# Reading a minibinder's interface with a bacterial nucleotidyltransferase domain

The target is a bacterial protein containing a polymerase beta nucleotidyltransferase domain. Its binding site combines helices, loops and a stretch of strand, with hydrophobic side chains lying among charged ones.

Target sequence: MKGSQAKILEKSRPQTSVLDYSREELVALLREKLAAHPDVVQAFLHGSVAGGRAGAWSDLDLIIVARTAEPFIERARAFFNILEIGIPADILVYTPDEFAAMRALTTGFWKGFRENHIQLV

Starting minibinder, 89 residues: MIQELLEFIEEEAQNGIKSEIGFVKDMRGEDPYVSGYDEEVYNNLVDKYEEVVKSMPKETIIEELKKFREETINPLAKSVVDVMIEDLQ

Structure prediction before any mutation:
Amino acid sequence: MKGSQAKILEKSRPQTSVLDYSREELVALLREKLAAHPDVVQAFLHGSVAGGRAGAWSDLDLIIVARTAEPFIERARAFFNILEIGIPADILVYTPDEFAAMRALTTGFWKGFRENHIQLV
Amino acid sequence: MIQELLEFIEEEAQNGIKSEIGFVKDMRGEDPYVSGYDEEVYNNLVDKYEEVVKSMPKETIIEELKKFREETINPLAKSVVDVMIEDLQ
């Protein structure tokens, strides 16, 4: 197959990428941002970055366990300081009780989470 | 018919998380784009909701949605039914 190139993009990679960091550097950056949030009980990096399959365009996939009275859909906004790292992030926030119930599920998402995550908090 | 919708909401609140977030945003009049959402899951959710709305009195739908809301432990499923209730009121 000639000339068929996914590599024909206006840019070959983003200006700031997960690939620009060692694992230790990325974990340290994330922990620094999370330290601003005293209601966080646990936090995890998961998905392709945690599993060692990250590409230049990979997002930071985060699950945060925090005490909150906010509706689920509104919770991630409080953690947008994480985006200051310069890498897009997908942030899901659960309460401790919700997380306990969700992590036991056998679905592909939660199965993948159990198999491949890095605890940050 | 409404039970099929409720089962789909519960299932995809676990498996199609991004698509259900997109649905909630759309129902609120926000940009529904969410990185990684499954368009087929999104469209199925819309189709199932529309079929229920066309087939039952809205007050009956609201009562069933409220009952489901109290039964589910999944916070995303709660959000989905909340915007459906808001749409019907």
């Amino acid at each position: 197959m000639k000339g068929s190139q996914a590599k024909i993009l206006e840019k070959s990679r983003p200006q700031t990428s997960v690939l620009d960091y060692s694992r230790e550097e990325l974990v340290a950056l994330l922990r620094e941002k999370l330290a601003a949030h005293p209601d966080v009980v646990q936090a995890f990096l998961h998905g392709s970055v945690a599993g060692g399959r990250a590409g230049a365009w990979s997002d930071l996939d985060l699950i945060i366990v925090a005490r909150t009275a906010e509706p689920f859909i509104e919770r991630a906004r409080a953690f947008f300081n994480i985006l200051e790292i310069g890498i897009p992030a997908d942030i899901l926030v659960y309460t401790p009780d919700e997380f306990a119930a969700m992590r036991a599920l056998t679905t592909g998402f939660w199965k993948g989470f159990r198999e491949n995550h890095i605890q940050l908090v | 018919m409404i039970q099929e919708l409720l089962e789909f909401i519960e299932e995809e609140a676990q498996n199609g998380i991004k698509s259900e977030i997109g649905f909630v945003k759309d129902m609120r009049g926000e940009d529904p784009y969410v990185s990684g959402y499954d368009e087929e899951v999104y469209n199925n959710l819309v189709d199932k909701y529309e079929e229920v709305v066309k087939s039952m009195p809205k007050e009956t739908i609201i009562e069933e949605l409220k009952k489901f809301r109290e039964e589910t432990i999944n916070p995303l499923a709660k959000s989905v039914v909340d915007v459906m209730i808001e749409d019907l009121q």

At the outset, the binder's helix 5 rests Pro75 and Leu76 against target Phe72. Helix 2 meets target Ile73 and Leu92 and forms salt bridges to Asp90 and Glu74, while the end of helix 1 lies by target Leu105 and Thr107.

Every structure and change in binding here is predicted, not measured. Each variant is made from the best design so far and compared with it.

## Helices 5 and 2 beside target Phe72 and Ile73

Q: Is there any binding benefit from S79D, in helix 5?

A: Yes, a predicted benefit. Binder Ser79 only grazes target Phe72 and Ile73, whereas Asp79 hydrogen-bonds to the backbone of both and rests against Phe72, and the binder shifts its position. These target residues begin a helix, where exposed backbone NH groups welcome a carboxylate, which probably explains the gain. S79D is carried forward.

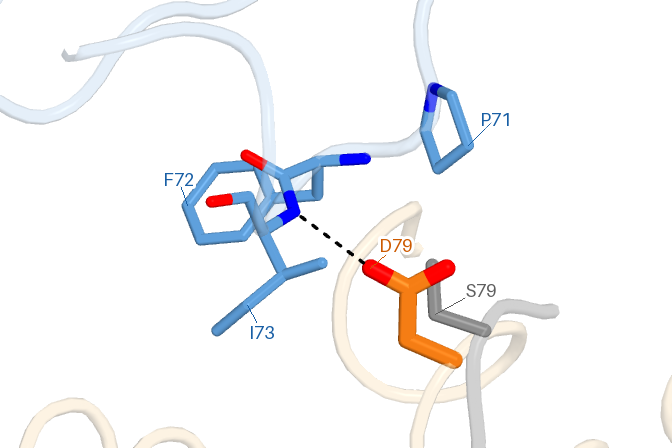
S79D beside target Pro71, Phe72 and Ile73, with the old side chain gray, the new one orange and the target's residues blue. Only one of the repeated predictions is pictured each time, with dashes for its possible hydrogen bonds; the text goes by what most predictions agree on, which may be fewer bonds.

Q: Judge the variant with K25L in helix 2 and D79T: does binding to the target drop?

A: No, it holds steady in the prediction. Binder position 25 only brushes target Ile73 as either residue, and Thr79 gives up the aspartate's hydrogen bonds. As the binder resettles, it loses the links from its Arg28 to target Glu74 and from its Ser35 to target Asp59. Binder Tyr33, however, gains contact with target Phe80 and a hydrogen bond to the backbone of target Ile73, which may offset the losses. Neither mutation is kept.

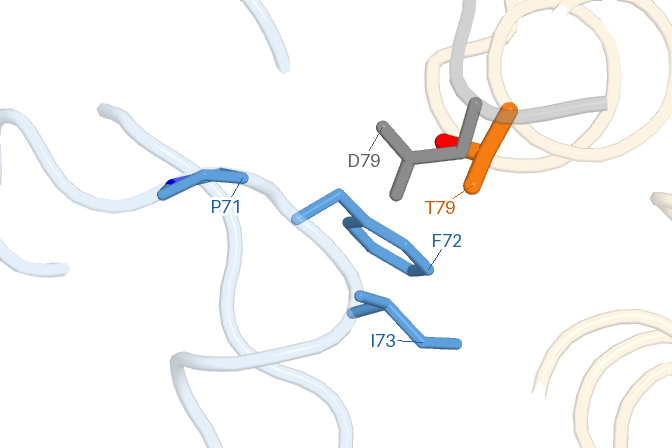
D79T beside target Pro71, Phe72 and Ile73.

## The end of helix 1

Q: Is the Q14N variant predicted to bind the target more strongly?

A: No, it appears comparable. In the best design so far, binder Gln14 has no lasting contact with the target. The shorter Asn14 settles against target Thr107, but that touch seems to add little, and Gln14 stays.

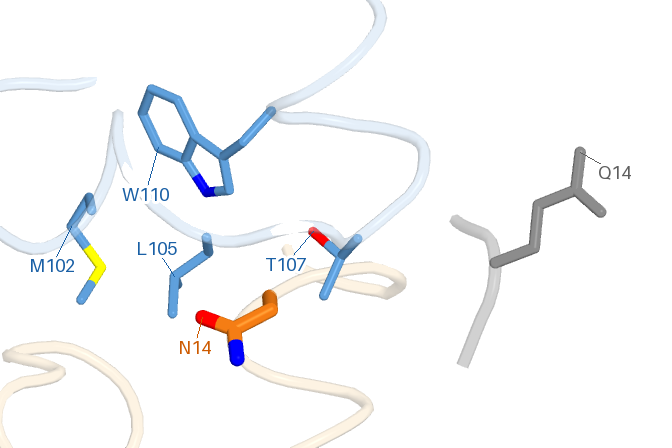
Q14N near target Leu105, Thr107 and Trp110, with the old binder laid onto the new pose.

Q: Does binding benefit from N15D, one residue along?

A: Yes, it is predicted to. Binder Asn15 has no regular partner, while Asp15 lies against target Thr107 and hydrogen-bonds to the backbone of Gly108 and Phe109. Here another target helix begins. Asparagine and aspartate are nearly the same size, so the likely advantage is a negative charge facing backbone NH groups. N15D is carried forward.

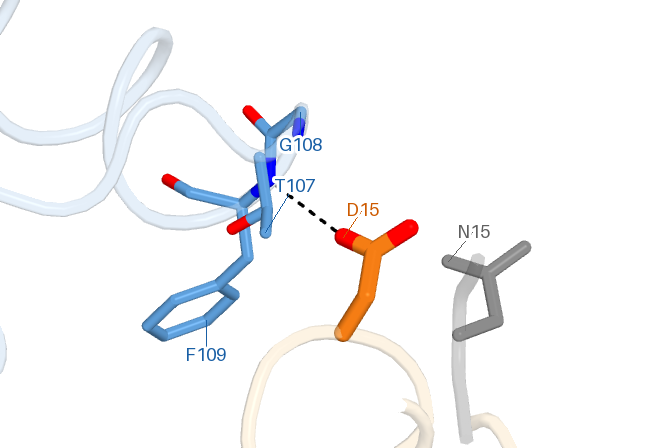
N15D beside target Thr107, Gly108 and Phe109, with the old binder laid onto the new pose.

## Helix 5 and the loop after helix 2

Q: Consider L76M together with D79M: does binding drop?

A: Yes, predicted binding drops. Binder Leu76 touches target Phe72, and Met76 reaches Ile73 as well. Met79 lies across target Pro71, Phe72 and Ile73 but loses the aspartate's hydrogen bonds. Farther off, binder Asp15 lets go of target Thr107 and Gly108, and binder Ile17 leaves target Phe109. The added hydrophobic contact apparently fails to repay these losses, though neither mutation can be blamed alone. Both are discarded.

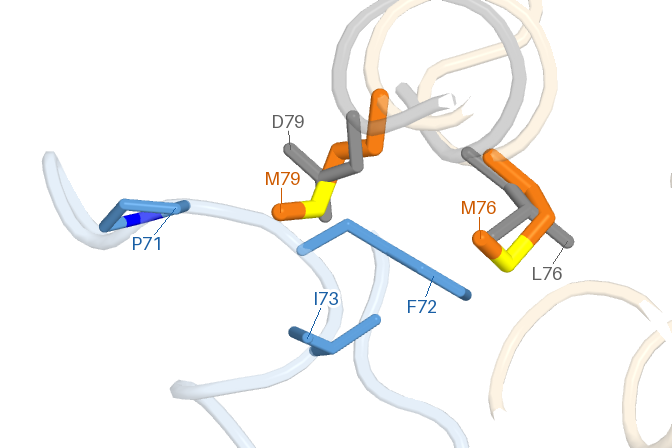
L76M and D79M beside target Pro71, Phe72 and Ile73.

Q: Is the E30R variant, a charge reversal in the loop after helix 2, expected to bind more strongly?

A: No, it looks about the same. Neither side chain keeps up a contact with the target. The salt bridge from binder Arg28 to target Glu74 disappears without evident cost, suggesting that this pairing contributes little. Glu30 stays.

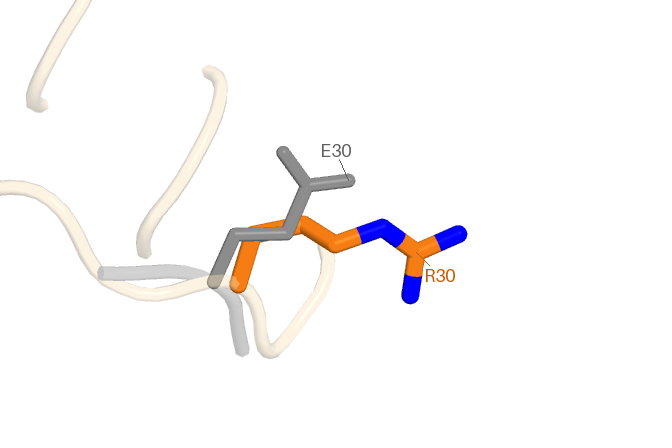
E30R, with no target residue close enough to be drawn.

Q: Any binding benefit from L76F, in helix 5?

A: None. It is a large predicted liability. Binder Leu76 sits against target Phe72, but with phenylalanine there the binder cannot be placed reliably, leaving no new contacts to read. A bulky, rigid ring may not fit the space that leucine fills. Leu76 stays.

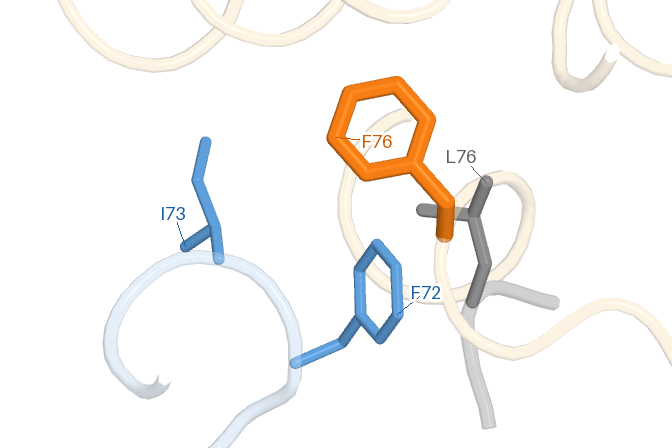
L76F beside target Phe72 and Ile73.

Q: Judge the neighboring P75V mutation: does binding fall?

A: Yes, it falls steeply in the prediction. Binder Pro75, at the start of helix 5, nestles among target Phe72, Tyr94 and Glu98. Valine yields no trustworthy bound arrangement. Proline's compact ring suits aromatic faces and also restrains the backbone, and either property could be what valine lacks. Pro75 stays.

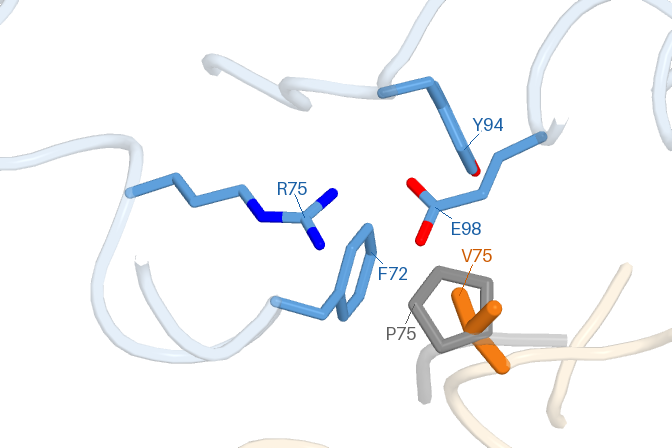
P75V among target Phe72, Arg75, Tyr94 and Glu98.

## Helices 1 and 2

Q: Is the variant combining Q14N and K25A predicted to bind more strongly?

A: Yes, it appears to. Binder Gln14 by now touches target Leu105 and hydrogen-bonds through its own backbone to target Trp110, and Asn14 does the same. Binder Lys25 leans on target Ile73, a contact that Ala25 gives up. Elsewhere, binder Tyr33 meets target Phe80 and the binder's own Ile73 meets target Met102, while binder Arg28 loses its salt bridge to target Glu74.

The gain may come from this redistributed packing. Q14N alone is neutral in an earlier design that lacks Asp15, which is not enough to hand K25A the credit. Both mutations are carried forward.

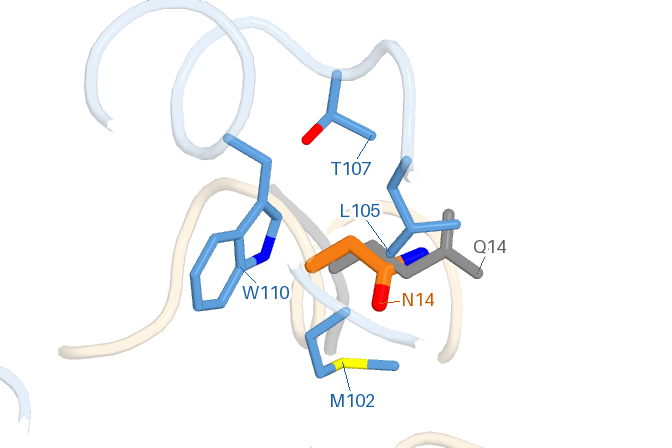
Q14N near target Met102, Leu105, Thr107 and Trp110.

Q: Does K18E, in helix 2, bring any binding benefit?

A: None. The predicted penalty is large. Binder Lys18 lies against target Asp90 and forms a salt bridge with it. Glu18 puts a negative charge beside that same carboxylate, presumably turning attraction into repulsion. The hydrogen bond from binder Asn14 to target Trp110 goes too. Lys18 stays.

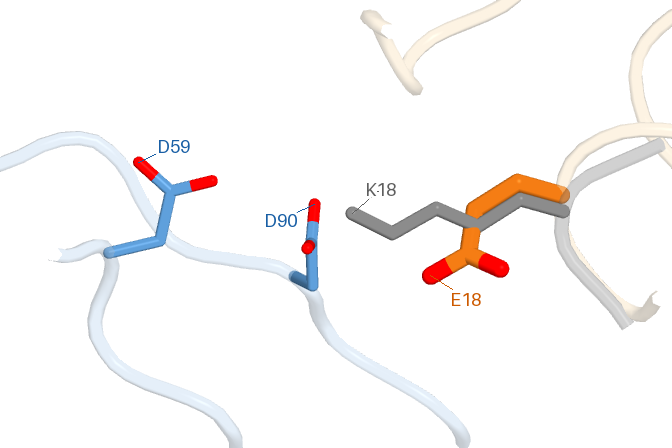
K18E near target Asp59 and Asp90.

Q: Take the D15G variant: does binding drop?

A: Yes, it is predicted to drop. Binder Asp15 touches target Thr107 and bonds to the backbone of Phe109. Glycine, having no side chain, does neither, and binder Asn14 again loses its bond to target Trp110. The aspartate seems to help hold its neighbor in place, and it stays.

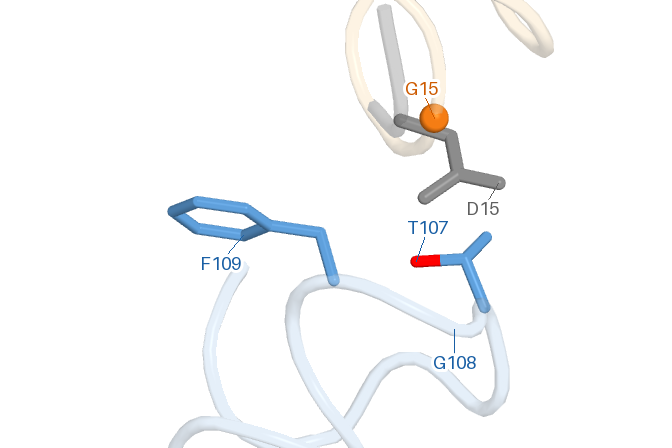
D15G beside target Thr107, Gly108 and Phe109.

## The start of helix 5

Q: Is the P75F variant expected to bind the target more strongly?

A: No, it appears to bind far more weakly. Binder Pro75 fits against target Phe72, Tyr94 and Glu98, whereas phenylalanine gives no dependable model of the complex. Since both valine and phenylalanine fare badly, this position probably depends on proline's shape or backbone restraint more than on hydrophobicity alone. Pro75 is retained.

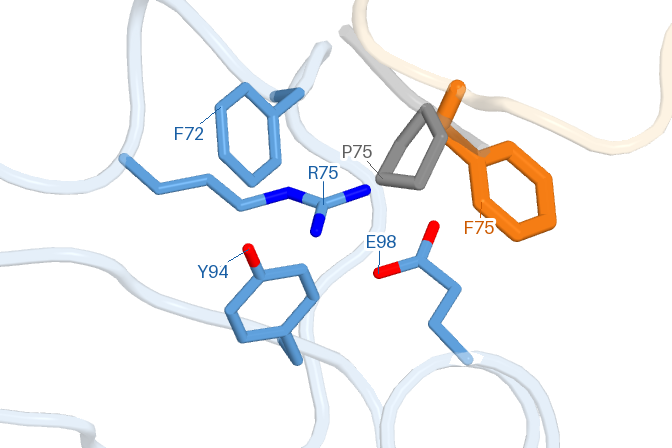
P75F among target Phe72, Arg75, Tyr94 and Glu98.

## Helix 2 and its neighbors

Q: Is there a binding benefit from R28H, in helix 2?

A: None. It is a severe liability in the prediction. Binder Arg28 by now only skims target Ile73, and His28 makes no persistent contact. The binder's Ile73 also parts from target Met102. These small changes do not explain so large a loss. Arg28 stays.

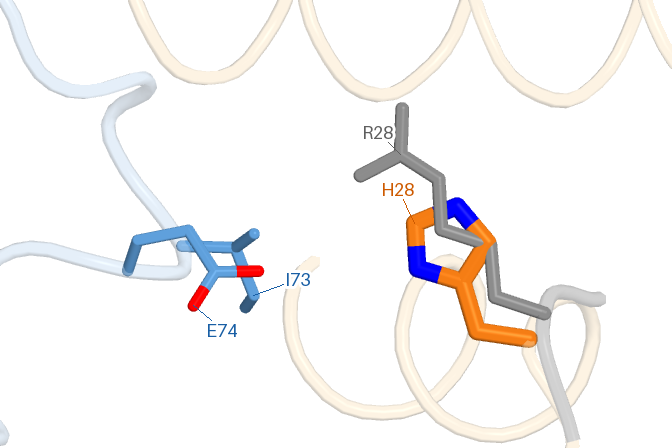
R28H near target Ile73 and Glu74.

Q: Judge Y33L, in the loop after helix 2: does binding weaken?

A: Yes, computed binding weakens. Binder Tyr33 rests on target Phe80, and Leu33 touches both Phe80 and Arg77. Touching more residues need not mean fitting better, and an aromatic ring may simply be the better partner for Phe80. Tyr33 stays.

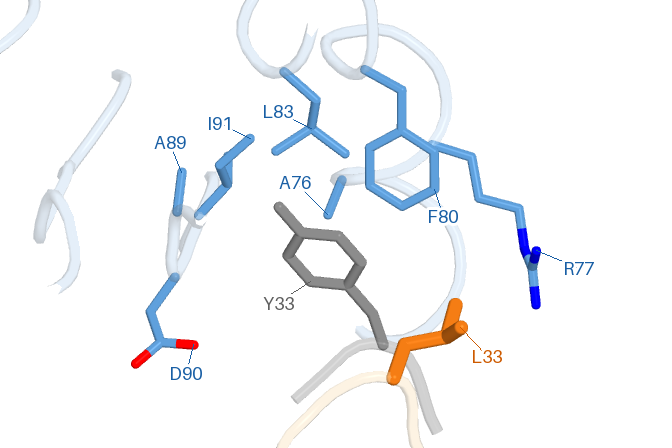
Y33L among target residues including Arg77, Phe80 and Leu83.

Q: Is the variant with K18Y and R28E predicted to bind more strongly?

A: No, it appears to bind more weakly. Binder Tyr18 lies against target Asp90 and Leu92 but lacks lysine's salt bridge. Binder Glu28 trades arginine's faint contact with target Ile73 for a negative charge near target Glu74. Either change could hurt against these acidic residues, and their shares cannot be separated. Neither is kept.

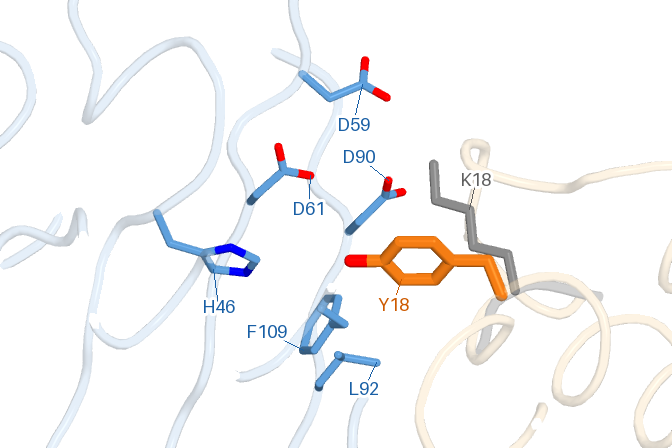
K18Y among target residues including Asp59, Asp90, Leu92 and Phe109.

Q: Any binding benefit from D15L, at the end of helix 1?

A: None. Predicted binding suffers greatly. Binder Leu15 still touches target Thr107, and binder Asn14 now does too, but the hydrogen bonds to target Phe109 and Trp110 are gone. Glycine loses the same bonds, and leucine may do further harm by covering backbone NH groups that it cannot satisfy. Asp15 stays.

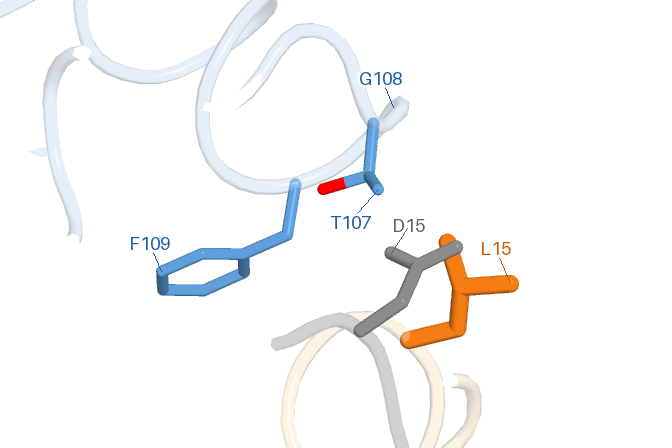
D15L beside target Thr107, Gly108 and Phe109.

## The whole interface

The best design overall carries Q14N, N15D, K25A and S79D. It is predicted to bind far better than the starting design, and its interface is modelled with confidence.

Final sequence: MIQELLEFIEEEANDGIKSEIGFVADMRGEDPYVSGYDEEVYNNLVDKYEEVVKSMPKETIIEELKKFREETINPLAKDVVDVMIEDLQ

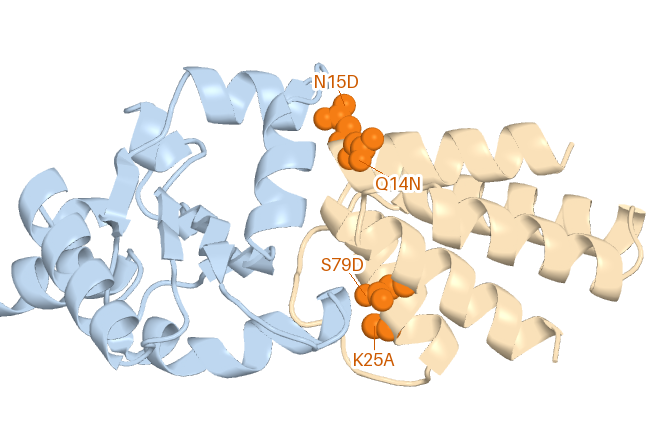
The whole final complex, with the target pale blue, the binder pale orange and the side chains that differ from the start as orange spheres.

The predictions favor aspartates at binder positions 15 and 79, each facing the backbone at the start of a target helix, one at Phe109 and the other at Phe72 and Ile73. The case is firmest at 15, where aspartate outperforms asparagine, glycine and leucine. At 79 it improves on serine, although threonine is tolerated alongside K25L in a shifted pose.

Around target Phe72, they favor proline at binder position 75 and leucine at 76. They also prefer lysine at 18 opposite target Asp90, tyrosine at 33 on target Phe80 and, for unclear reasons, arginine at 28. Binder Ile17, Ile21 and Val24 supply hydrophobic contact that no variant tests. Binder Asn14 and Ala25 are favored as a pair, and position 30 accepts either charge.

The changes to avoid, by these predictions, are replacing binder Pro75, enlarging Leu76 to phenylalanine, placing acidic side chains at 18 or possibly 28, and trading hydrogen bonds to the target's backbone for hydrophobic bulk.